# Fitting a minibinder to a thioesterase domain

A site that mixes hydrocarbon side chains with polar groups poses a double problem: a binder must cover the nonpolar surface without crowding it, and compensate the polar groups it takes away from water. The target here, a thioesterase domain-containing protein from Calotrichaceae, presented such a surface across its helices and loops.

Target sequence: MTIIICPGIHHPALTEKFVACLYDKIISTANINLLTVPAHGILPLSGLHIFEFLRHRLKSNLESPVTFIGFSAGVVGAIAAAHLWQLQSGKVEAFIAIDGWGVPLFGDFPIYRMSHDYFTHWSSLLLGSGQYNFYADPPVEHLQIWENPQAVQGWLVDSKINPPCQQGLSAVEFLYKVILTS

Starting binder, a 94-residue minibinder: NEDVKEFLKLLDELFDTDDDDEFNELLQKLYDLMKKITGDSGDIVKILMVELIGMASAARNGDVFDSGYPGVSKEDLRREMKRLAKKLRDLFNR

This is the structural model for those sequences.
Amino acid sequence: MTIIICPGIHHPALTEKFVACLYDKIISTANINLLTVPAHGILPLSGLHIFEFLRHRLKSNLESPVTFIGFSAGVVGAIAAAHLWQLQSGKVEAFIAIDGWGVPLFGDFPIYRMSHDYFTHWSSLLLGSGQYNFYADPPVEHLQIWENPQAVQGWLVDSKINPPCQQGLSAVEFLYKVILTS
Amino acid sequence: NEDVKEFLKLLDELFDTDDDDEFNELLQKLYDLMKKITGDSGDIVKILMVELIGMASAARNGDVFDSGYPGVSKEDLRREMKRLAKKLRDLFNR
Repeated sequence: MTIIICPGIHHPALTEKFVACLYDKIISTANINLLTVPAHGILPLSGLHIFEFLRHRLKSNLESPVTFIGFSAGVVGAIAAAHLWQLQSGKVEAFIAIDGWGVPLFGDFPIYRMSHDYFTHWSSLLLGSGQYNFYADPPVEHLQIWENPQAVQGWLVDSKINPPCQQGLSAVEFLYKVILTS
Repeated sequence: NEDVKEFLKLLDELFDTDDDDEFNELLQKLYDLMKKITGDSGDIVKILMVELIGMASAARNGDVFDSGYPGVSKEDLRREMKRLAKKLRDLFNR
């Protein structure tokens, strides 16, 4: 299994903290290939950039399933790259959008949304709800859900709206659940 | 193509708006229009439209990118969006 991390437009040290948390809390001794897209300027927004990086790292292993994790502006590039990957007969295992503000999400792969507050969660549902969704409660700062997901508490919400079936958990526990059930 | 012209017009309005209610209305209009233009196909046109919507949405997050980090200007986003918009028009006009 390959997980590709698609950062937003922010200092790369924040992504290093996110990756360290994944290794510590989720990717113990599991045989997971974790890739971080090198990105600066507008590159997080470029589906082609993310696709070419992934293609170079996986080369002839197009059958290996890929899980995309995008943050903020990186969700734009990541969703485009996921579709480009499928167009080239690559396998997309899951797509996880963290604060993908105003980004339509669709595809024949599992989609999950995480939001730093309830308003971002609620306003994102019309642009393609995830199979499971997370929102922080109490709300946190936009960059905090990325750099420190183990300290972010919130709710897992089923995409069926009526009334919300909610489970309390941390953001990192939500990531554990959706990564290992993919 | 009249629907593509309308898409690009609404995209410019999305990029320029400072009002949250207008932003959300434009997003919904753009999403509905994208589905109308592309139907069920997950083709290159749909990918371009999603990237364009996402770039316009990212423009509202410009202040997030600004504090002491070499970031992305709104002008950089507009330039990239113009490049993608040209590709979109070329796919429909030949």

All structures and binding outcomes came from prediction, and none from experiment. Each design added mutations to the best binder so far, called the working design, and was compared with it.

## Q28Y/I44V/K46R/G54K

With Q28Y/I44V/K46R/G54K, computed binding went down sharply. No reliable pose emerged, so the new contacts were unknown. Binder Gly54, in helix 3, had grazed target Val76 and Val103, where a long, charged lysine may not have fitted.

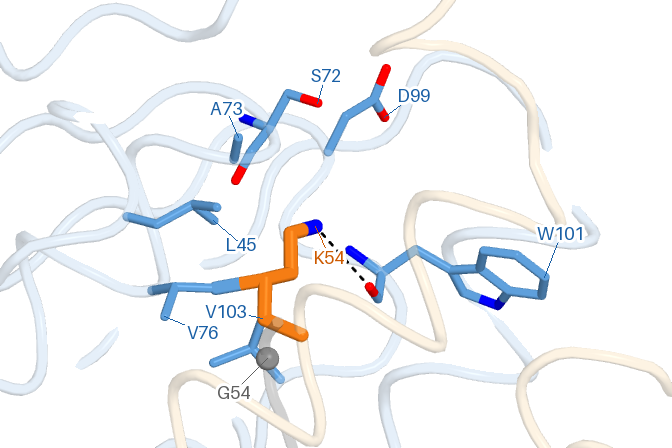
G54K near target Val76 and Val103, with the old side chain gray, the new one orange and target residues blue. Dashes in these pictures mark polar contacts in a single prediction; the description keeps to bonds found in a majority of the models.

## Y31W/E51D/I53M/E80Y

Y31W/E51D/I53M/E80Y ranked far worse. Binder Glu51 had hydrogen-bonded to the backbone of target Gly47 and packed against Ala80; aspartate, one carbon shorter, lost the bond and only brushed that surface. The binder's Trp31 reached more of the target than tyrosine had, while its Met53 and Tyr80 retained the old partners.

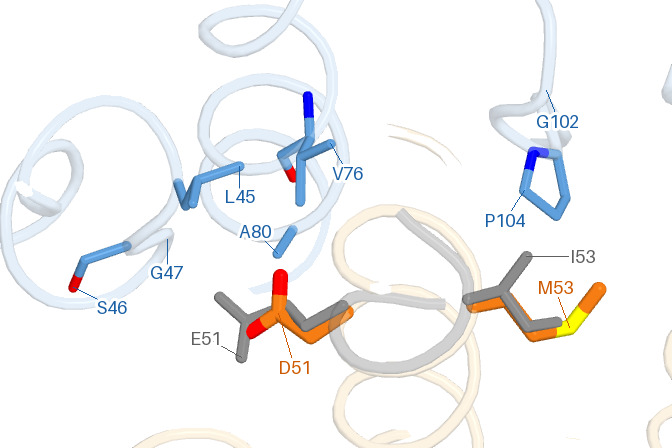
E51D and I53M with target Gly47, Ala80 and Pro104.

## N1H/Y31K/V50S/F65E

Predicted binding was weaker for N1H/Y31K/V50S/F65E. In the binder's loop, Glu65 abandoned phenylalanine's contact with target Ile9, and in helix 3, Ser50 set a hydroxyl against target Phe106. Both changes plausibly cost nonpolar burial. Binder Lys31 left target Pro104 for Leu127 and the Leu126 backbone.

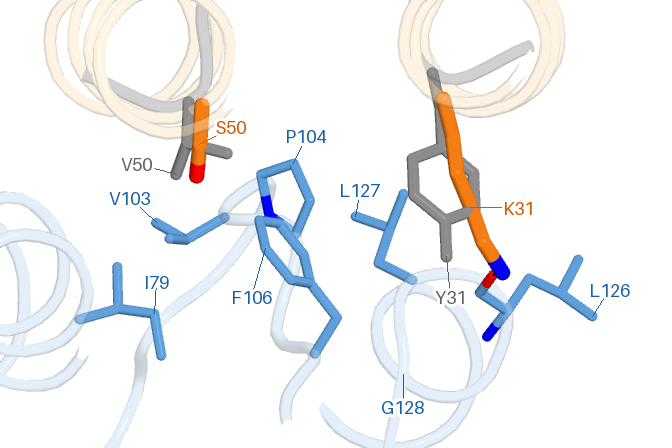
Y31K and V50S with target Pro104, Phe106, Leu126 and Leu127.

## L27F/M34K/K46R/G54S

L27F/M34K/K46R/G54S was predicted to destabilize the complex. Binder positions 34 and 46 both let go of target Phe106, although binder Tyr31 picked it up. The new Ser54 pressed on target Val76 while neighbouring binder Ile53 lost target Pro104, hinting that even a small addition disturbed the helix's seating.

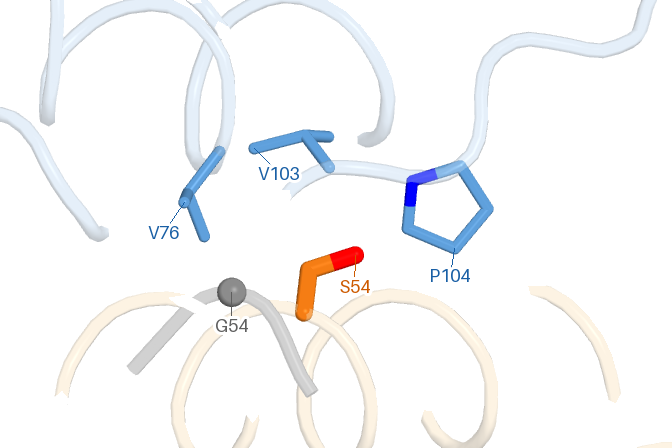
G54S beside target Val76, Val103 and Pro104.

## G42I/E51L/E80W

Predicted affinity fell steeply with G42I/E51L/E80W. Binder Leu51 could not hydrogen-bond to target Gly47 and made little contact in exchange. The binder's new Ile42 reached target His83 and Phe106, but that added packing did not rescue the design.

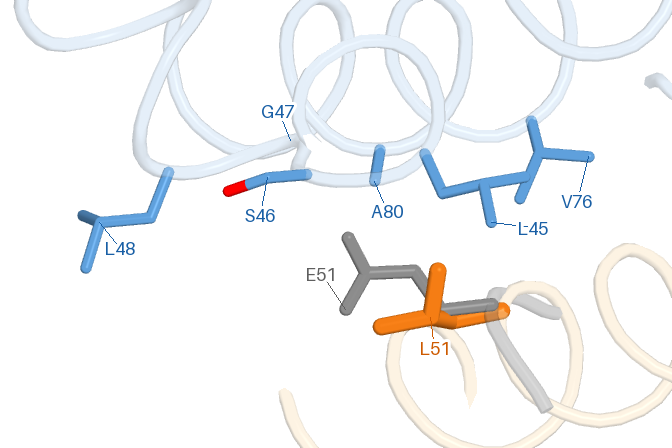
E51L near target Leu45, Gly47 and Val76.

## D20M/Q28M/R60F

D20M/Q28M/R60F ranked better and became the working design. Binder Asp20, in helix 2, and Arg60, in a loop, had made no lasting target contact. Now Met20 lay against target Trp101 and Phe119, and Phe60 also met Trp101. Covering aromatic rings with nonpolar side chains probably helped, though no mutation was tested alone. Binder Met28 only skimmed target Leu126 and Leu127.

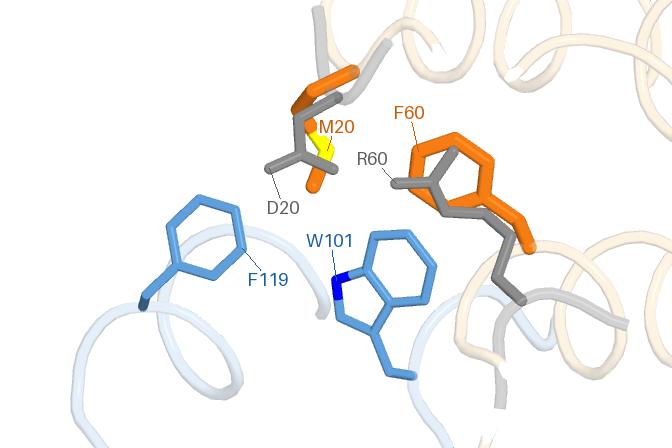
D20M and R60F with target Trp101 and Phe119.

## Y31K/E51M/E80D

Y31K/E51M/E80D made predicted binding much weaker. Binder Met51 still touched target Ala80 but lacked the hydrogen bond to Gly47, suggesting that length alone could not replace glutamate. Elsewhere, binder Met20 and Phe23 came away from target Trp101, and binder Met55 from target Leu45.

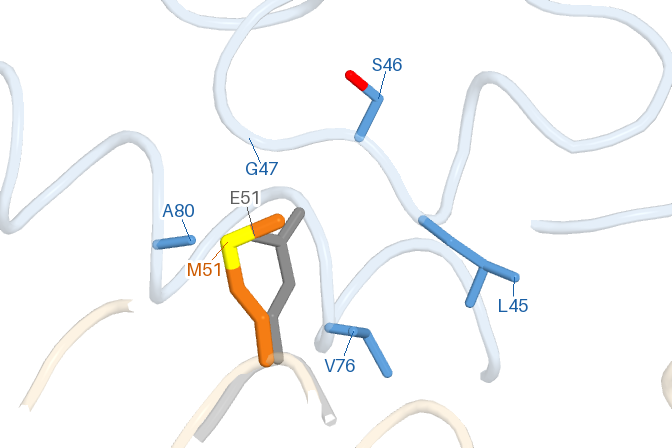
E51M among target Leu45, Gly47 and Ala80.

## I44A/I47M/Y69E

Computed binding went far down with I44A/I47M/Y69E. Binder Ile47 had nestled among target Ala80, His83, Leu84 and Leu87; methionine missed the leucines, as did the shortened binder Ala44. Binder Glu69 kept target His10 but gave up the tyrosine's contacts with His11 and Pro12. Two separate patches thus lost cover.

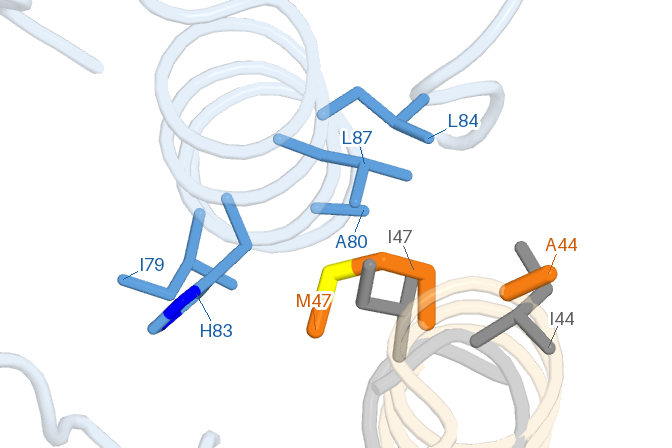
I47M and I44A facing target Ala80, His83, Leu84 and Leu87.

## Y31K/I44M/D63E/F65T

Predicted affinity rose with Y31K/I44M/D63E/F65T, which became the working design. Binder Met44 packed against target Leu84 and Leu87, which isoleucine had only grazed, and Lys31 kept target Leu127 while releasing Pro104.

The binder's loop also rearranged. Its Glu63 dropped aspartate's hydrogen bonds to target Ser72 and His142, but its Asp66 now bonded to both, and to the Ile9 backbone. Better leucine coverage and this polar anchor were plausible sources of the gain. Y31K had also appeared in two poorer designs, so its own contribution remained unclear.

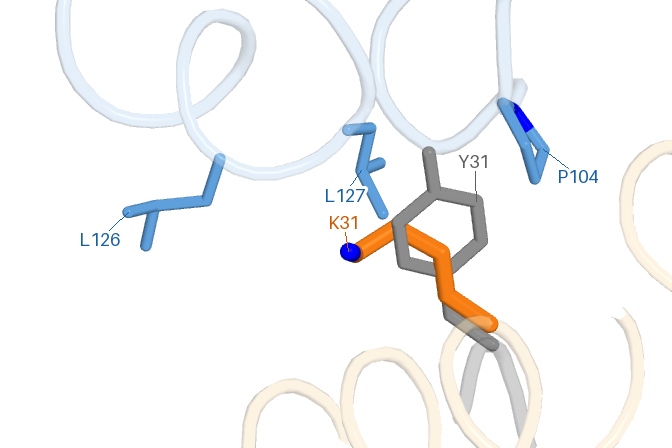
Y31K with target Pro104, Leu126 and Leu127.

## F23E/I47V/V64I/Y69W

F23E/I47V/V64I/Y69W ranked worse. Binder Phe23 had rested on target Trp101, and glutamate lost that aromatic contact, a likely cost. Binder Val47 and Ile64 kept their partners. Binder Trp69 added target Pro12 and a hydrogen bond to the His10 backbone, yet the design still fell short.

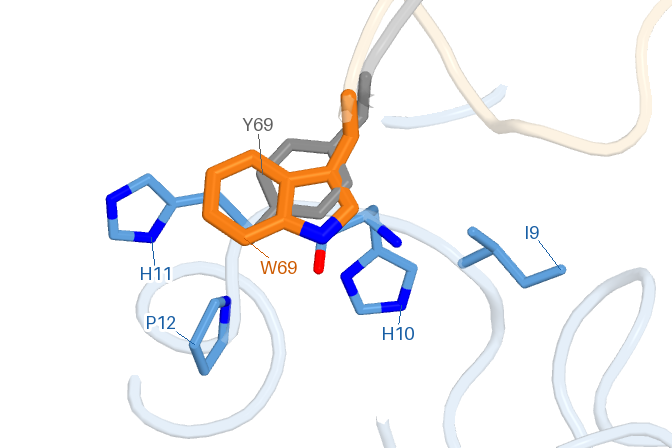
Y69W against target Ile9, His10, His11 and Pro12.

## F23M/L27Y/M34E/G54M

F23M/L27Y/M34E/G54M was predicted to destabilize the complex severely. The pose shifted, and binder Met54 lay against target Ile79, Pro104 and Phe106, perhaps wedging the helix out of place. Binder positions 20 and 23 lost target Trp101, while 34 and 46 lost target Phe106.

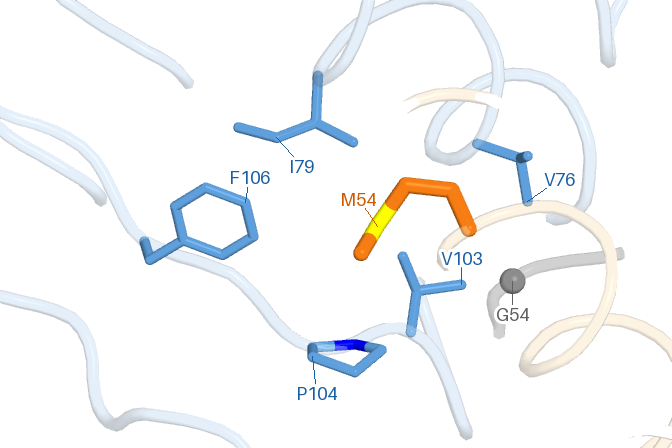
G54M among target Ile79, Pro104 and Phe106.

## K46L/I47Y/S57N/D66M

For K46L/I47Y/S57N/D66M, predicted binding was far weaker. Binder Met66 traded aspartate's hydrogen bonds to target Ile9, Ser72 and His142 for packing on Leu143, probably a poor exchange. Binder Tyr47 lost target His83, although Leu46 gained it, and binder Asn57 moved serine's backbone hydrogen bond from target Gly102 to Trp101.

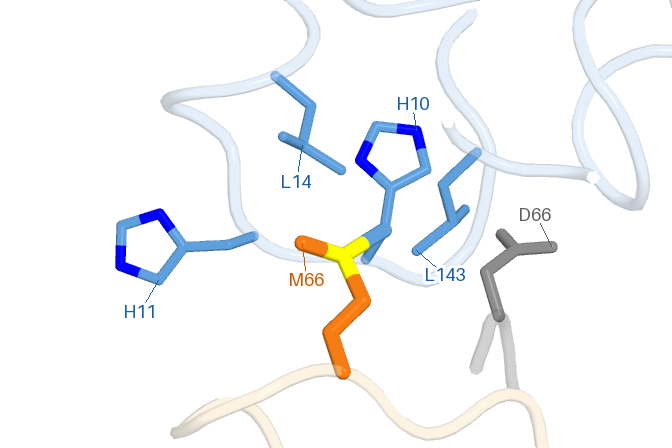
D66M near target His10, His11 and Leu143, with the old binder laid onto the new pose.

## M44L/E51S/Y69L/P70E

M44L/E51S/Y69L/P70E sent computed binding sharply down. Binder Leu44 no longer held the target's Leu84 and Leu87, and Ser51 seemed too short to reach target Gly47. Binder Leu69 retained only target His11, suggesting that an aliphatic side chain covered this loop less well than a flat ring.

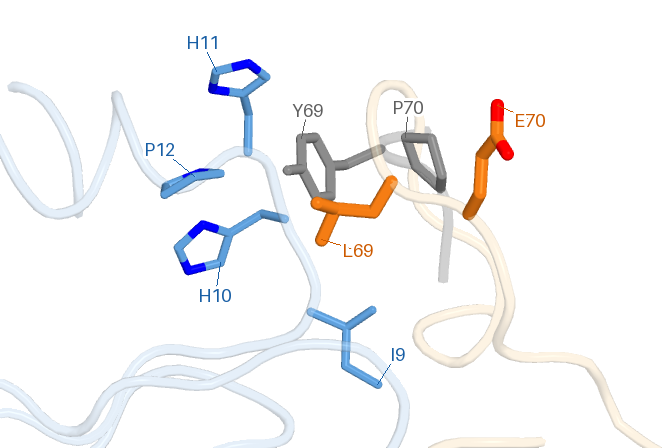
Y69L and P70E by target Ile9, His10 and His11, with the old binder laid onto the new pose.

## I47R/G54W/Y69L/E80F

I47R/G54W/Y69L/E80F ranked much worse. The model found no trustworthy pose, so any explanation was conjecture. Binder Arg47 brought charge to a position that had faced a largely nonpolar patch, and Trp54 put the bulkiest side chain where glycine had sat close to the target.

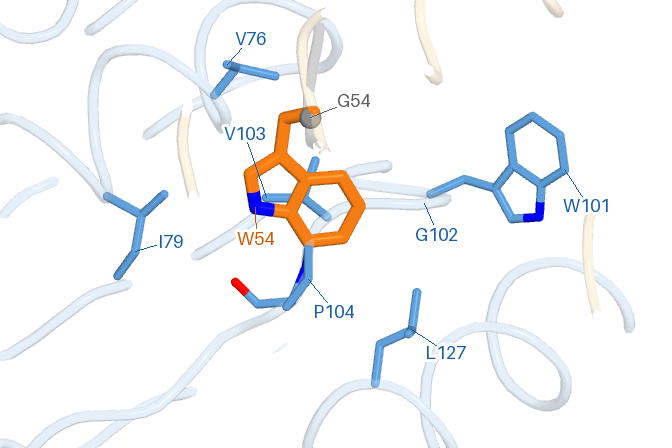
G54W near target Val76, Val103 and Pro104, with the variant laid onto the earlier design's pose.

## K46E/V50P/L77M

Predicted affinity fell a long way with K46E/V50P/L77M. Binder Glu46 and Pro50 both lost target Phe106, and Pro50 also lost Ile79. Proline lacks a backbone NH and may have distorted helix 3. Binder Met77 moved from target Ile42 to Leu45, and binder Asp66 detached from target Ile9.

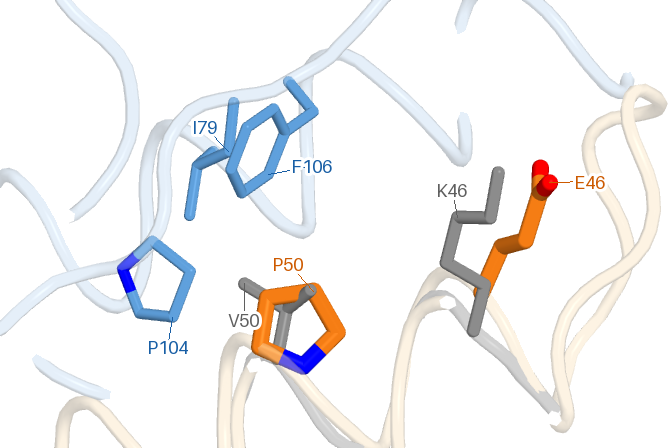
V50P and K46E with target Ile79, Pro104 and Phe106.

## N24L/K46R/E51Q

N24L/K46R/E51Q left computed binding about the same, and the working design was retained. Binder Gln51 lost the hydrogen bond to target Gly47 but packed on Val76 and Ala80. That bond therefore appeared dispensable when a polar side chain of glutamate's size remained. Compensation was also possible, since binder Arg46 kept target Phe106 and added His83.

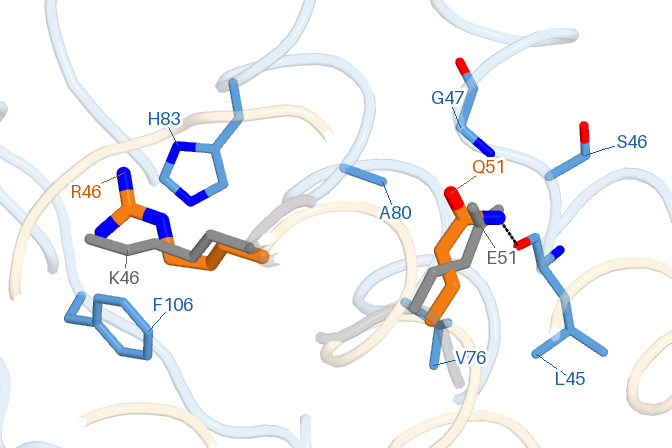
E51Q and K46R with target Gly47, Val76, Ala80, His83 and Phe106.

## F23I/D66L/S67I

Computed binding went down with F23I/D66L/S67I. Binder Ile23 stayed on target Trp101, but Leu66 and Ile67 made no stable target contact, and nearby binder Val64 and Tyr69 lost target Ile9. As with methionine, a nonpolar residue at binder position 66 apparently left the loop unanchored.

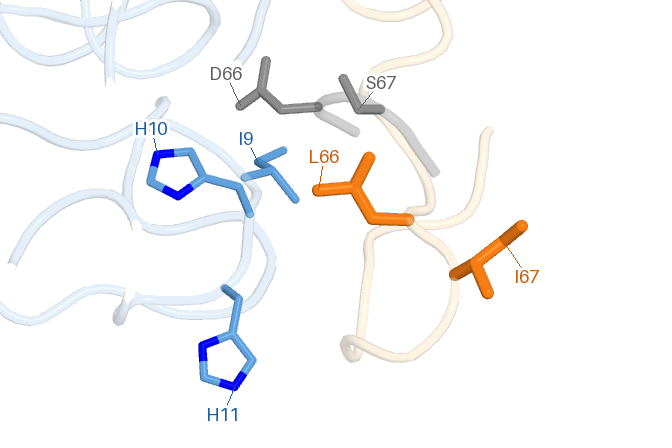
D66L and S67I near target Ile9, His10 and His11, with the old binder laid onto the new pose.

## What the target wants from a binder

The best design combined D20M/Q28M/R60F with Y31K/I44M/D63E/F65T. It ranked far better than the start, with a confidently predicted interface.

Final binder: NEDVKEFLKLLDELFDTDDMDEFNELLMKLKDLMKKITGDSGDMVKILMVELIGMASAAFNGEVTDSGYPGVSKEDLRREMKRLAKKLRDLFNR

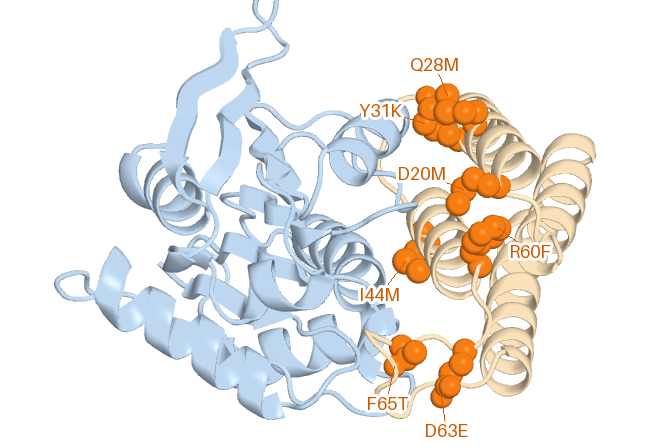
The final complex, with the target pale blue, the binder pale orange and side chains that differ from the start as orange spheres.

Mutations always came in groups, so preferences at single positions were inferences. The predictions favored nonpolar cover for target Trp101, from binder Met20, Phe23 and Phe60, and for the target's Leu84 patch, from binder Met44 and Ile47. They also favored keeping binder Met34, Lys46 and Val50 around target Phe106.

At the target's Ile9–His11 loop, the favored arrangement paired the ring of binder Tyr69 with hydrogen bonds from binder Asp66, which also reached target Ser72 and His142. Binder position 51 appeared to need a long polar side chain, glutamate or perhaps glutamine.

The predictions argued against any side chain at binder position 54, proline at 50, short or nonpolar residues at 51, nonpolar residues at 66, and charge at 23, 34 or 47.